Minibinder design against a protein kinase domain-containing protein from Fagales

The target is a protein kinase domain-containing protein from Fagales.

Target sequence: MGTIGYIAPEYGSEGRVSTKGDIYSYGMILLEMITRKKPTDEIFVGELGMRQWIASLRDRMEVVDDGLLRIEDGRDVTALQTILSSILELGLRCSEELPNGRLDIKDVVAKVNKIKLTLLGNRNRGV

Starting minibinder: MAKSVREVREEAFEDILEAGLARFNNPPDDDGSEEAFEDWEEWIEEIRERRDRGYDELEEAAQ

Backbone model:
């Protein structure tokens, strides 16, 4: 099963999918997209996991995959960094270990829509 | 016409964001059934396919 790294921690004791579990899974996918590292990646040894790795860095942007950071023609990188930071933050807030620490579904929807508006705004400014 | 790296990146982000909205705007019943787990697996696989396609297209645009 290619889905094991995305199952919420409480699934093993609760035996059911849930909205809070879906939010966890989505958060892990967002983190994986930004970093291009699987939750099971071999760099995560011992108790080091993806969230701890991101938290250990002084500048979180250091975890971003180099392919996502490619800038054409020396364009302003600030708009790109804003989007990447927003997705990374959303991923972190969705993937909290305890269900009650995660964003609820309405907050997630609102934040996703805000990110989409930022993408549209960047497109209109040619960035 | 070839898409720029910026266009491919934006589409990849939108694709993943849309997949999240699709699930969260129609959340499943929390009934613990095998069907509910299989539906979750299908959703995860769909998002992973969108992510992988985005990275493949990003690499192509950068060449």
């Amino acid at each position: 099963m290619g889905t094991i790294g995305y199952i919420a921690p409480e699934y093993g004791s609760e035996g059911r999918v849930s909205t809070k579990g879906d939010i966890y899974s989505y958060g892990m996918i967002l983190l994986e997209m930004i970093t291009r590292k699987k939750p099971t990646d071999e760099i995560f040894v011992g108790e080091l996991g993806m969230r701890q790795w991101i938290a250990s860095l002084r500048d979180r942007m250091e975890v971003v995959d180099d392919g996502l950071l490619r800038i054409e023609d020396g364009r302003d990188v600030t708009a790109l960094q804003t989007i990447l930071s927003s997705i990374l933050e959303l991923g972190l807030r969705c993937s909290e270990e305890l269900p009650n620490g995660r964003l609820d579904i309405k907050d997630v929807v609102a934040k996703v829509n805000k990110i989409k508006l930022t993408l549209l705004g960047n497109r209109n400014r040619g960035v | 016409m070839a898409k720029s790296v910026r266009e491919v990146r934006e589409e990849a982000f939108e694709d993943i964001l849309e997949a999240g909205l699709a699930r969260f705007n129609n959340p499943p019943d929390d009934d613990g059934s095998e069907e509910a787990f299989e539906d979750w697996e299908e959703w995860i696989e769909e998002i992973r396919e969108r992510r992988d396609r985005g990275y493949d297209e990003l690499e192509e645009a950068a060449q």

The structures and effects described here are predictions from a structural model and have not been measured.

The first step makes S4T and L17F. Binder Ser4 only grazes target Glu72, while Leu17, in the first helix, lies against target Val112, Ile115 and Lys116. Given these changes, the variant is expected to surpass the starting design in binding. Thr4 rests on Glu72, and Phe17 keeps the leucine's partners while reaching target Ile87. The larger ring probably fills this hydrophobic patch better, though the threonine may contribute. This variant becomes the reference.

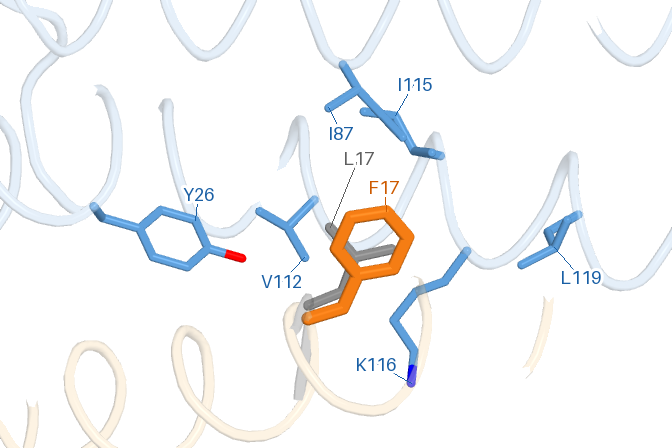
L17F near target Ile87, Val112, Ile115 and Lys116, with the old side chain gray, the new one orange and the target's residues blue. Here and below, any dashes link polar atoms that lie close in one sampled model; the text follows the consensus of the predictions, so the two can differ.

Next come E11D, F17L and G20A. On the binder, Glu11 has no lasting contact, Phe17 occupies the Ile87 patch and Gly20 brushes target Tyr26. With these changes, predicted binding comes out much weaker than for the reference. Asp11 gains a salt bridge to target Arg123 and Ala20 meets Tyr26, but Leu17 no longer reaches Ile87, and binder Ile16 loses its packing against Tyr26. The smaller residue at 17 is a likely cost, and alanine may crowd the tyrosine.

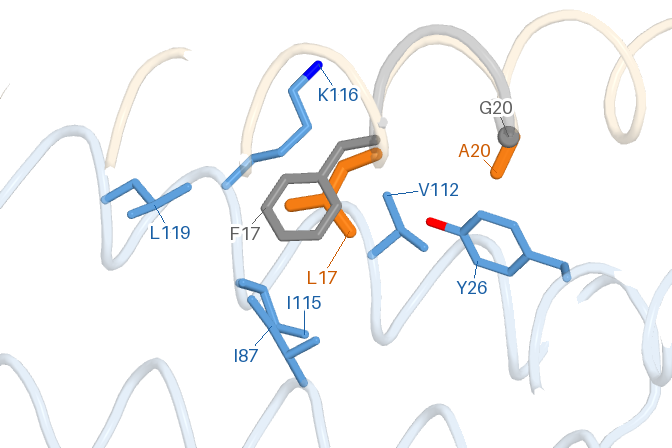
F17L and G20A near target Tyr26, Ile87 and Val112.

F17L is then combined with W43K and Y55Q. In the binder's second helix, Trp43 touches target Asp22 and Tyr26, while Tyr55 lies against target Met33 and Arg36 and hydrogen-bonds to the Met33 backbone. The model classes this mutant as strongly affinity-reducing. Leu17 again misses Ile87, Lys43 finds no steady partner, Gln55 only skims the target, and the binder shifts position. Removing several aromatic rings together probably takes away too much buried surface.

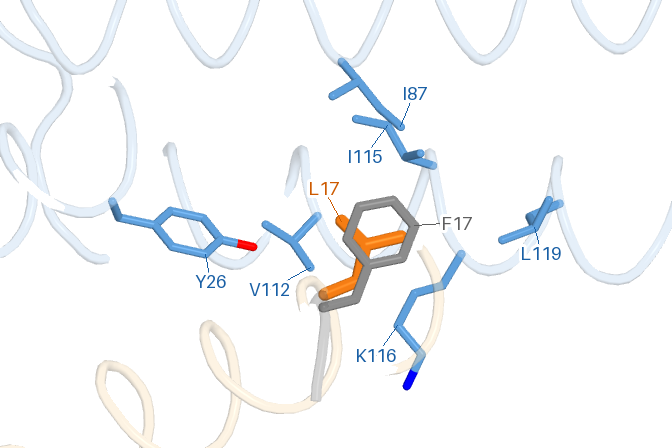
F17L near target Ile87, Val112 and Ile115.

The following step makes F24K and W40H. Binder Phe24 sits among target Asp22, Ile23, Tyr26, Ile105 and Val108. Binder Trp40 touches target Thr3, Tyr6, Ile7 and Val17 and hydrogen-bonds to Ser25. Given this pair, the variant is expected to fall far short of the reference. Lys24 reaches only target Ile105 and Val109. His40 hydrogen-bonds to Asp22 and Ser25 but gives up Thr3, Tyr6 and Ile7. Polar bonds seem a poor substitute for large rings in these mostly nonpolar sites.

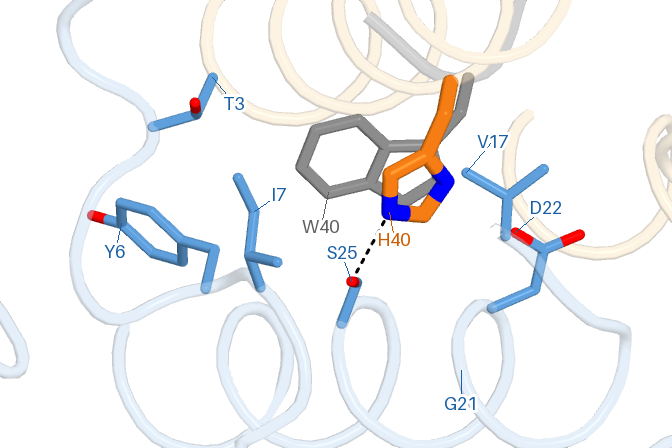
W40H near target Thr3, Tyr6, Ile7, Asp22 and Ser25.

E14D, L21V and F24M all fall in the first helix. Binder Glu14 pairs with target Arg123, Leu21 touches target Val109 and Val112, and Phe24 fills its pocket beside Tyr26. With these changes, modelled binding is weaker than for the reference. Asp14 switches to target Lys116, Val21 loses Val109, and Met24 trades Asp22 and Val108 for Val109. Both hydrophobic replacements are smaller, which may loosen the fit.

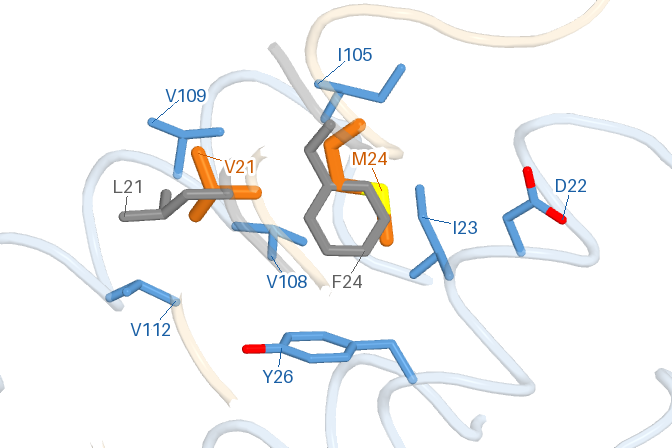
F24M and L21V near target Tyr26, Ile105, Val109 and Val112.

Another step makes R6D and A12M. Binder Arg6 forms a salt bridge with target Asp76, and Ala12 has no regular partner. The mutant is predicted to be about affinity-neutral, so the reference stays. Asp6 pairs with target Arg75 and hydrogen-bonds to the backbone of target Glu72, though it sits near that residue's negative charge. Met12 scarcely reaches target Met33 and Leu68. Exchanging one salt bridge for another plausibly evens out.

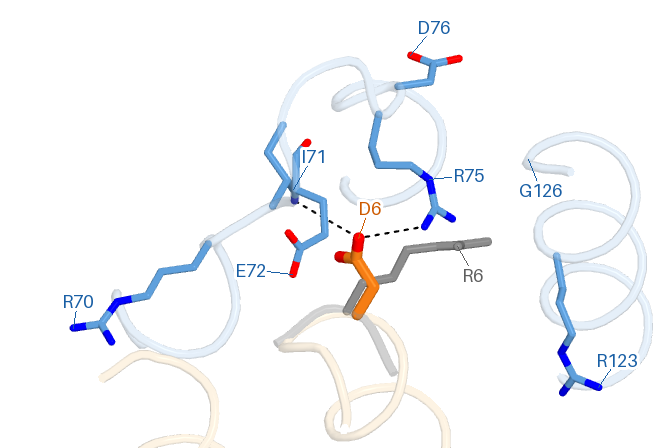
R6D near target Glu72, Arg75 and Asp76.

G20D, W40S and A62E follow. Binder Gly20 skims target Tyr26, Trp40 fills the site around target Tyr6, and Ala62 touches target Arg70. Given these changes, the variant is expected to bind far less well than the reference. Glu62 keeps Arg70, and Asp20 hydrogen-bonds to Tyr26, but binder Ile16 loses its backbone hydrogen bond to that tyrosine. Ser40 offers only a hydrogen bond to target Asp22. The vacated tryptophan site is a likely cause, perhaps along with crowding at position 20.

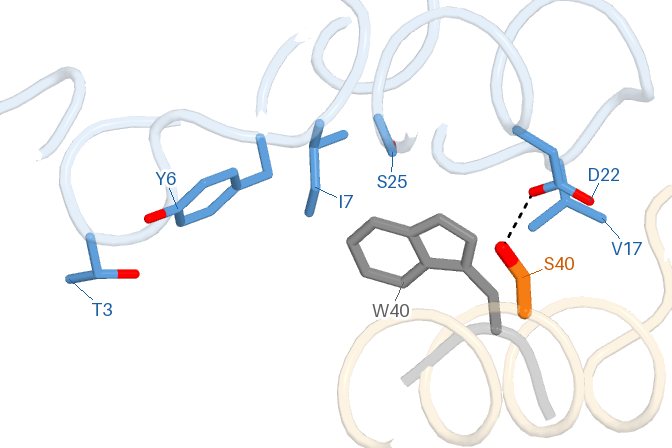
W40S near target Tyr6, Ile7, Val17 and Asp22.

The next pair is D30Q and F37P. Asp30, in the binder's connecting loop, touches target Ser18 and hydrogen-bonds through its backbone to target Arg16. Binder Phe37 lies against target Ile7 and Tyr11. With both changes, computed binding comes out much weaker. Neither new residue holds a steady contact, and proline, which lacks a backbone amide hydrogen, may also distort the second helix.

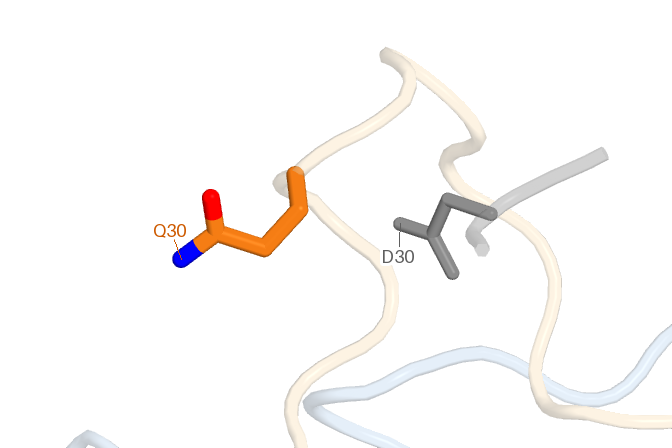
D30Q with the old binder laid onto the new pose, and no target residue close enough to be drawn.

F24L is tried with W43Y and R48E. Binder Phe24 and Trp43 both touch target Asp22 and Tyr26. Binder Arg48 hydrogen-bonds to the backbone of target Gly2, lies against Tyr6 and sits near the like-charged Lys38. The prediction classes this mutant as affinity-reducing. Glu48 hydrogen-bonds to Tyr6, but Leu24 keeps only Asp22 and Val108, Tyr43 hardly reaches Tyr26, and binder Ile16 loses Tyr26 too. Thinner packing around that tyrosine probably outweighs any relief of repulsion.

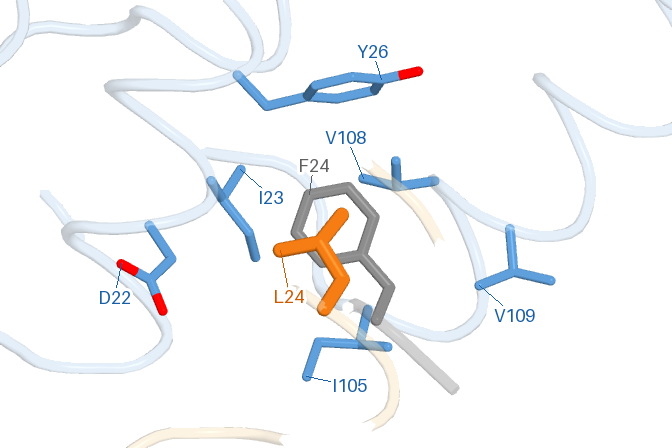
F24L near target Asp22, Tyr26, Ile105 and Val108.

Then come R6Q, I16F and A62S. Binder Arg6 pairs with target Asp76, Ile16 touches target Tyr26 and Met33 with a backbone hydrogen bond to the tyrosine, and Ala62 meets target Arg70. Given these changes, the variant is expected to trail the reference by a wide margin. Gln6 hydrogen-bonds to target Arg75 and Ser62 keeps Arg70, but Phe16 retains only Met33. Binder Arg9 and Phe13 also lose their packing against target Leu68, suggesting that the bulkier ring unseats the first helix.

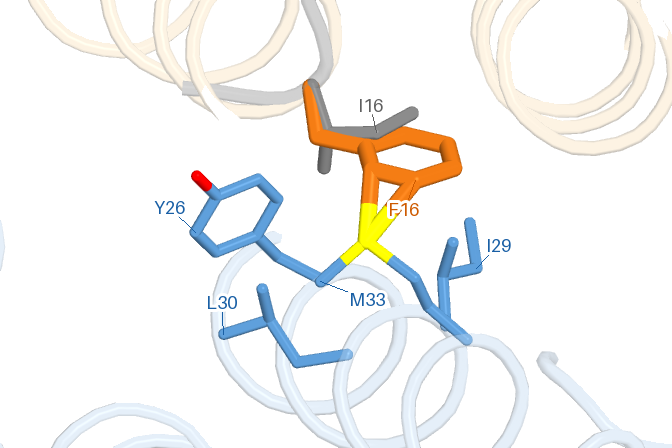
I16F near target Tyr26 and Met33.

F24E and Y55W alter binder Phe24, in its pocket beside target Tyr26, and Tyr55, against target Met33 and Arg36. With this pair, predicted binding is weaker than for the reference. Trp55 adds contact with target Asp65 and Leu68 but loses the hydrogen bond to the Met33 backbone. Glu24 touches only target Ile105 and Val109, and binder Ile16 lets go of Tyr26. A carboxylate probably suits this largely hydrophobic pocket poorly.

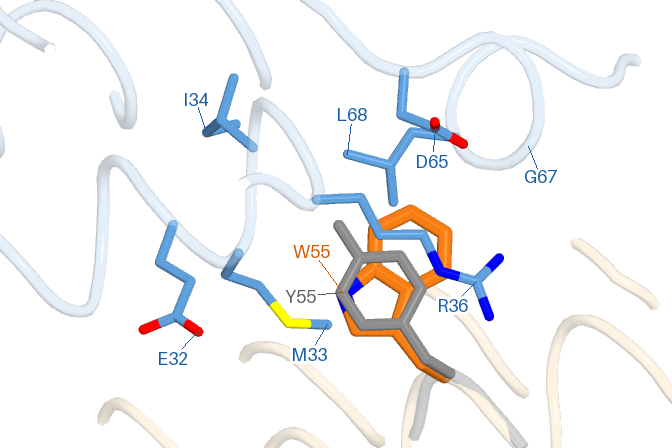
Y55W near target Met33, Arg36, Asp65 and Leu68.

The next step joins E14D with F37Q. Binder Glu14 pairs with target Arg123, and Phe37 covers target Ile7 and Tyr11. This mutant is modelled as affinity-reducing. Asp14 again turns to target Lys116, while Gln37 hydrogen-bonds to Tyr11 and leaves Ile7. The lost ring may be responsible, but E14D has now appeared in two weaker variants and could share the cost.

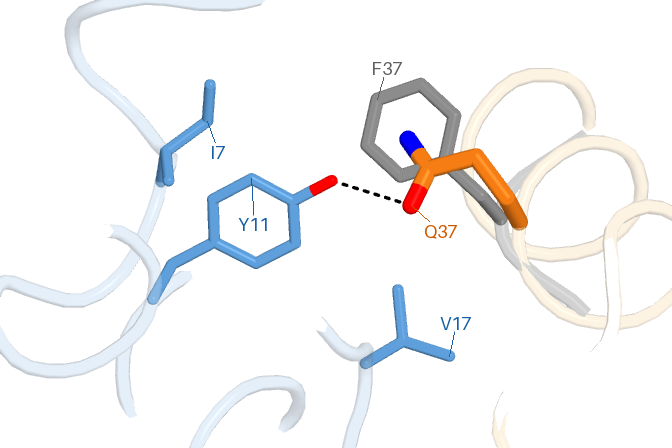
F37Q near target Ile7 and Tyr11.

F13Y comes with L58F. Binder Phe13 nestles among target Met33, Leu68, Ile83, Leu84 and Ile87, while Leu58 just brushes Leu68. Given these changes, the variant is expected to fall short of the reference. Phe58 settles against target Gly67 and Leu68, but Tyr13 loses Leu68 and Ile83, and binder Arg9 stops lying against Leu68. The added hydroxyl may fit badly in a nonpolar pocket, or Phe58 may compete for Leu68.

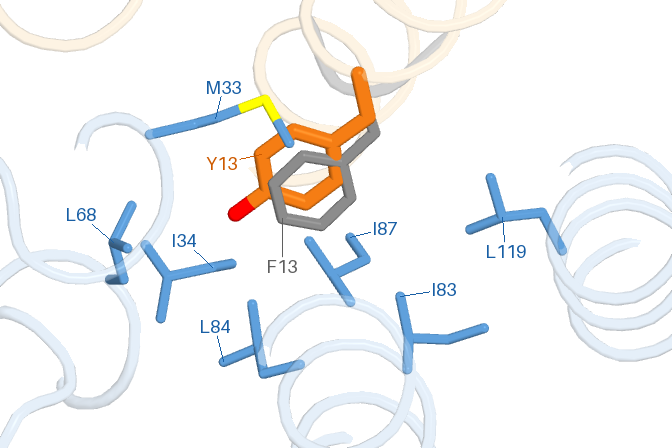
F13Y near target Met33, Leu68, Ile83, Leu84 and Ile87.

T4H, R6D and R48S are made together. Binder Thr4 touches target Glu72, Arg6 pairs with target Asp76, and Arg48 contacts target Gly2 and Tyr6. With these changes, computed binding is about equal to the reference, which is kept. His4 stays on Glu72, Asp6 again pairs with target Arg75, and Ser48 only grazes Tyr6. These positions seem tolerant, although gains and losses could be cancelling.

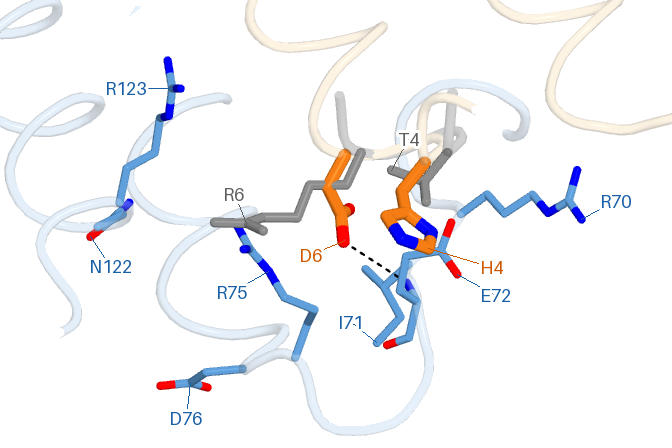
R6D and T4H near target Glu72, Arg75 and Asp76.

Next are R9L and F17S. Binder Arg9 hydrogen-bonds to the backbones of target Leu68 and Arg70 and touches Leu80, while Phe17 occupies the Ile87 patch. The model rates the mutant as strongly affinity-reducing. Leu9 cannot make those bonds and moves to target Met33 and Leu84. Ser17 leaves the patch for target Tyr26, and binder Phe13 loses much of its pocket. The first helix appears to depend on one or both of the replaced residues for its seating.

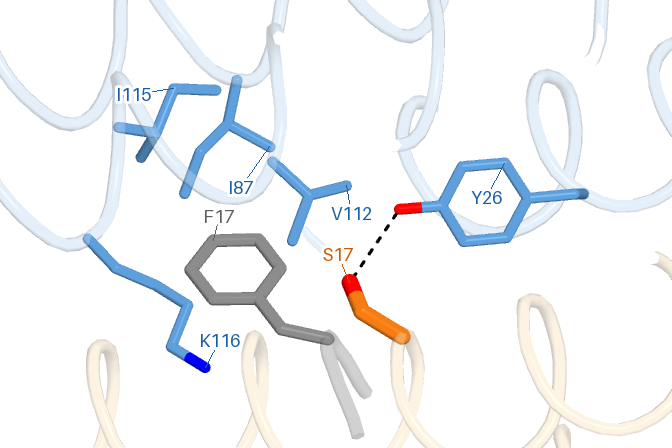
F17S near target Tyr26, Ile87 and Val112.

L21P and R48V replace binder Leu21, against target Val109 and Val112, and Arg48, beside target Gly2 and Tyr6. Given this pair, the variant is expected to fall well below the reference. Pro21 keeps only Val109, and Val48 touches Tyr6 without the Gly2 bond. Since serine was tolerated at 48 in another combination, proline disrupting the first helix is the likelier cause.

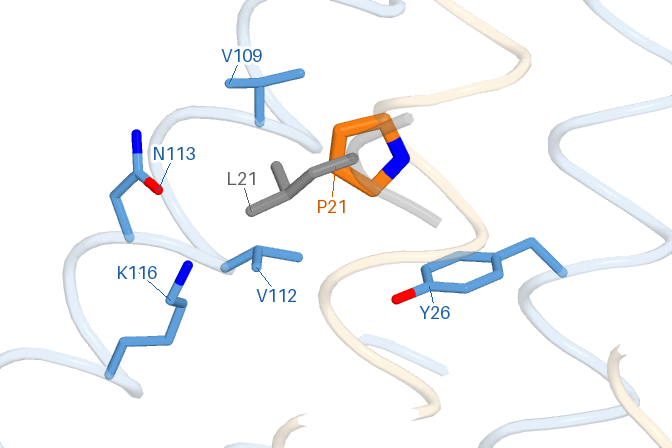
L21P near target Val109 and Val112.

R6D is then combined with R51V and E59D. Binder Arg6 pairs with target Asp76, Arg51 pairs with target Glu32 and hydrogen-bonds to Tyr6, and Glu59 pairs with target Arg36. With these changes, predicted binding comes out stronger, and this variant becomes the reference. Asp6 pairs with target Arg75, Asp59 keeps the Arg36 salt bridge, and Val51 lies against Glu32 and Met33. Binder Arg48 takes over the hydrogen bond to Tyr6, and Phe17 reaches target Leu119. R6D appeared in two neutral variants, so the gain may come from the second helix, perhaps from valine's compact nonpolar fit, but no step isolates it.

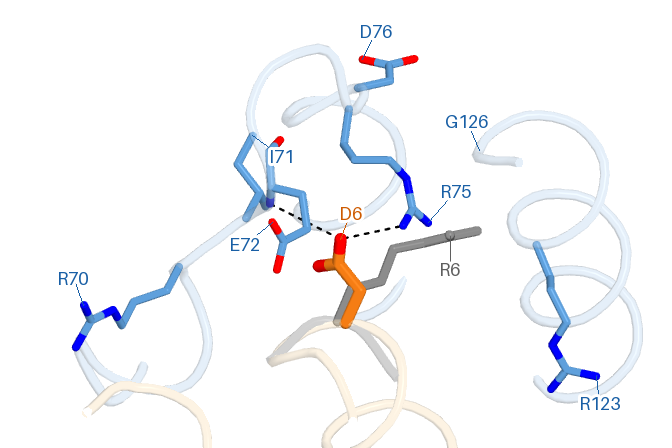
R6D near target Glu72, Arg75 and Asp76.

On this reference, a step makes R9Y, F24M and D59L. Binder Arg9 bonds to the backbones of target Leu68 and Arg70, Phe24 fills its pocket beside Tyr26, and Asp59 pairs with target Arg36. The mutant is predicted to be strongly affinity-reducing. Tyr9 keeps the Leu68 bond but not the Arg70 one, Met24 loses target Val108, and Leu59 has no stable contact. Losing polar links near both ends of the binder probably adds to a poorer fit at 24.

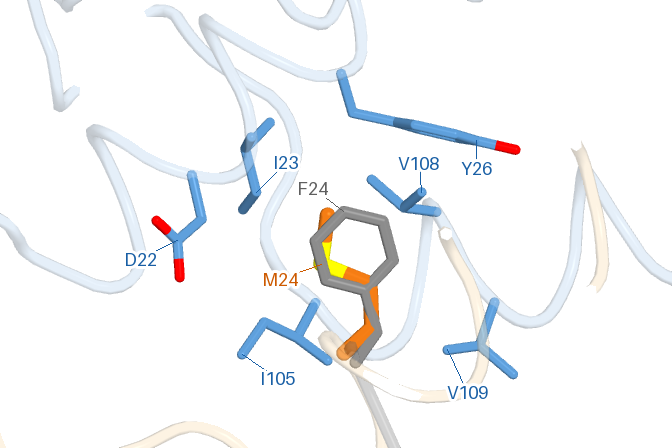
F24M near target Tyr26, Ile105 and Val108.

R23L, Y55M and D59N follow. Binder Arg23 and Asp59 form salt bridges with target Asp22 and Arg36, respectively, and Tyr55 now spans target Met33, Arg36, Asp65 and Leu68. Given these changes, the variant is expected to fall far short of the reference. Leu23 merely touches Asp22, Asn59 only hydrogen-bonds to Arg36, and Met55 contacts Arg36 alone. The lost charge pairs and tyrosine contacts probably all contribute.

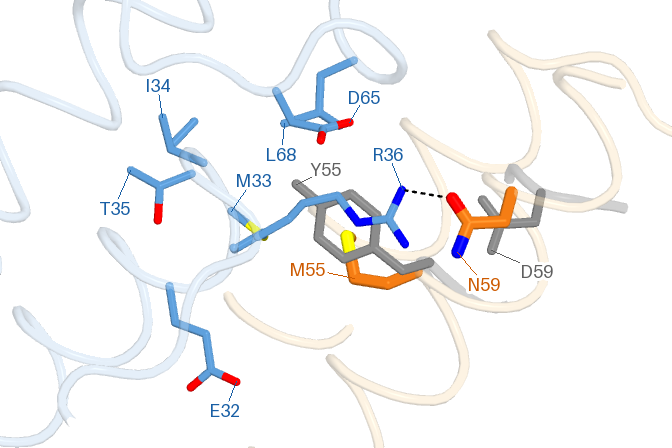
Y55M and D59N near target Met33, Arg36, Asp65 and Leu68.

The best design carries S4T, R6D, L17F, R51V and E59D. It is predicted to bind far better than the starting design, with a confidently modelled interface.

Final sequence: MAKTVDEVREEAFEDIFEAGLARFNNPPDDDGSEEAFEDWEEWIEEIRERVDRGYDELDEAAQ

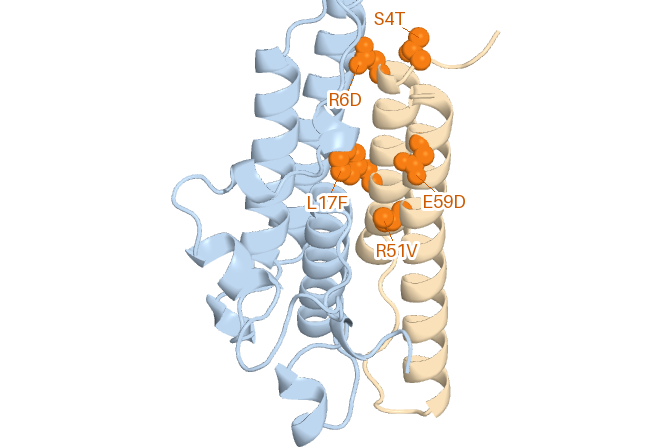
The whole final complex, with the target pale blue, the binder pale orange and the side chains that differ from the start as orange spheres.

The predictions favor a binder with large hydrophobic side chains on both helices, though changes were always tried in groups and single-position preferences are inferred. The first helix does best with Phe13 in the target's Leu68 and Ile83 pocket, Phe17 reaching target Ile87, Leu21 on target Val109 and Val112, and Phe24 between target Tyr26 and Ile105. Binder Ile16 and Gly20 appear to suit the space around Tyr26. The second helix favors Phe37 and Trp40 by target Ile7, Trp43 by Tyr26, and Tyr55 bonded to the target's Met33 backbone, and it accepts a compact valine at 51.

Among polar contacts, the predictions favor binder Arg9 against the target's Leu68 and Arg70 backbone, Arg23 opposite target Asp22, Asp30 in the loop, and an acidic residue at 59 facing target Arg36. Binder positions 4, 6 and 48 look more forgiving. The changes to avoid, on these predictions, are shrinking the aromatic anchors or making them polar, adding bulk at 16 or 20, removing the charges at 23 and 59, and placing proline in either helix.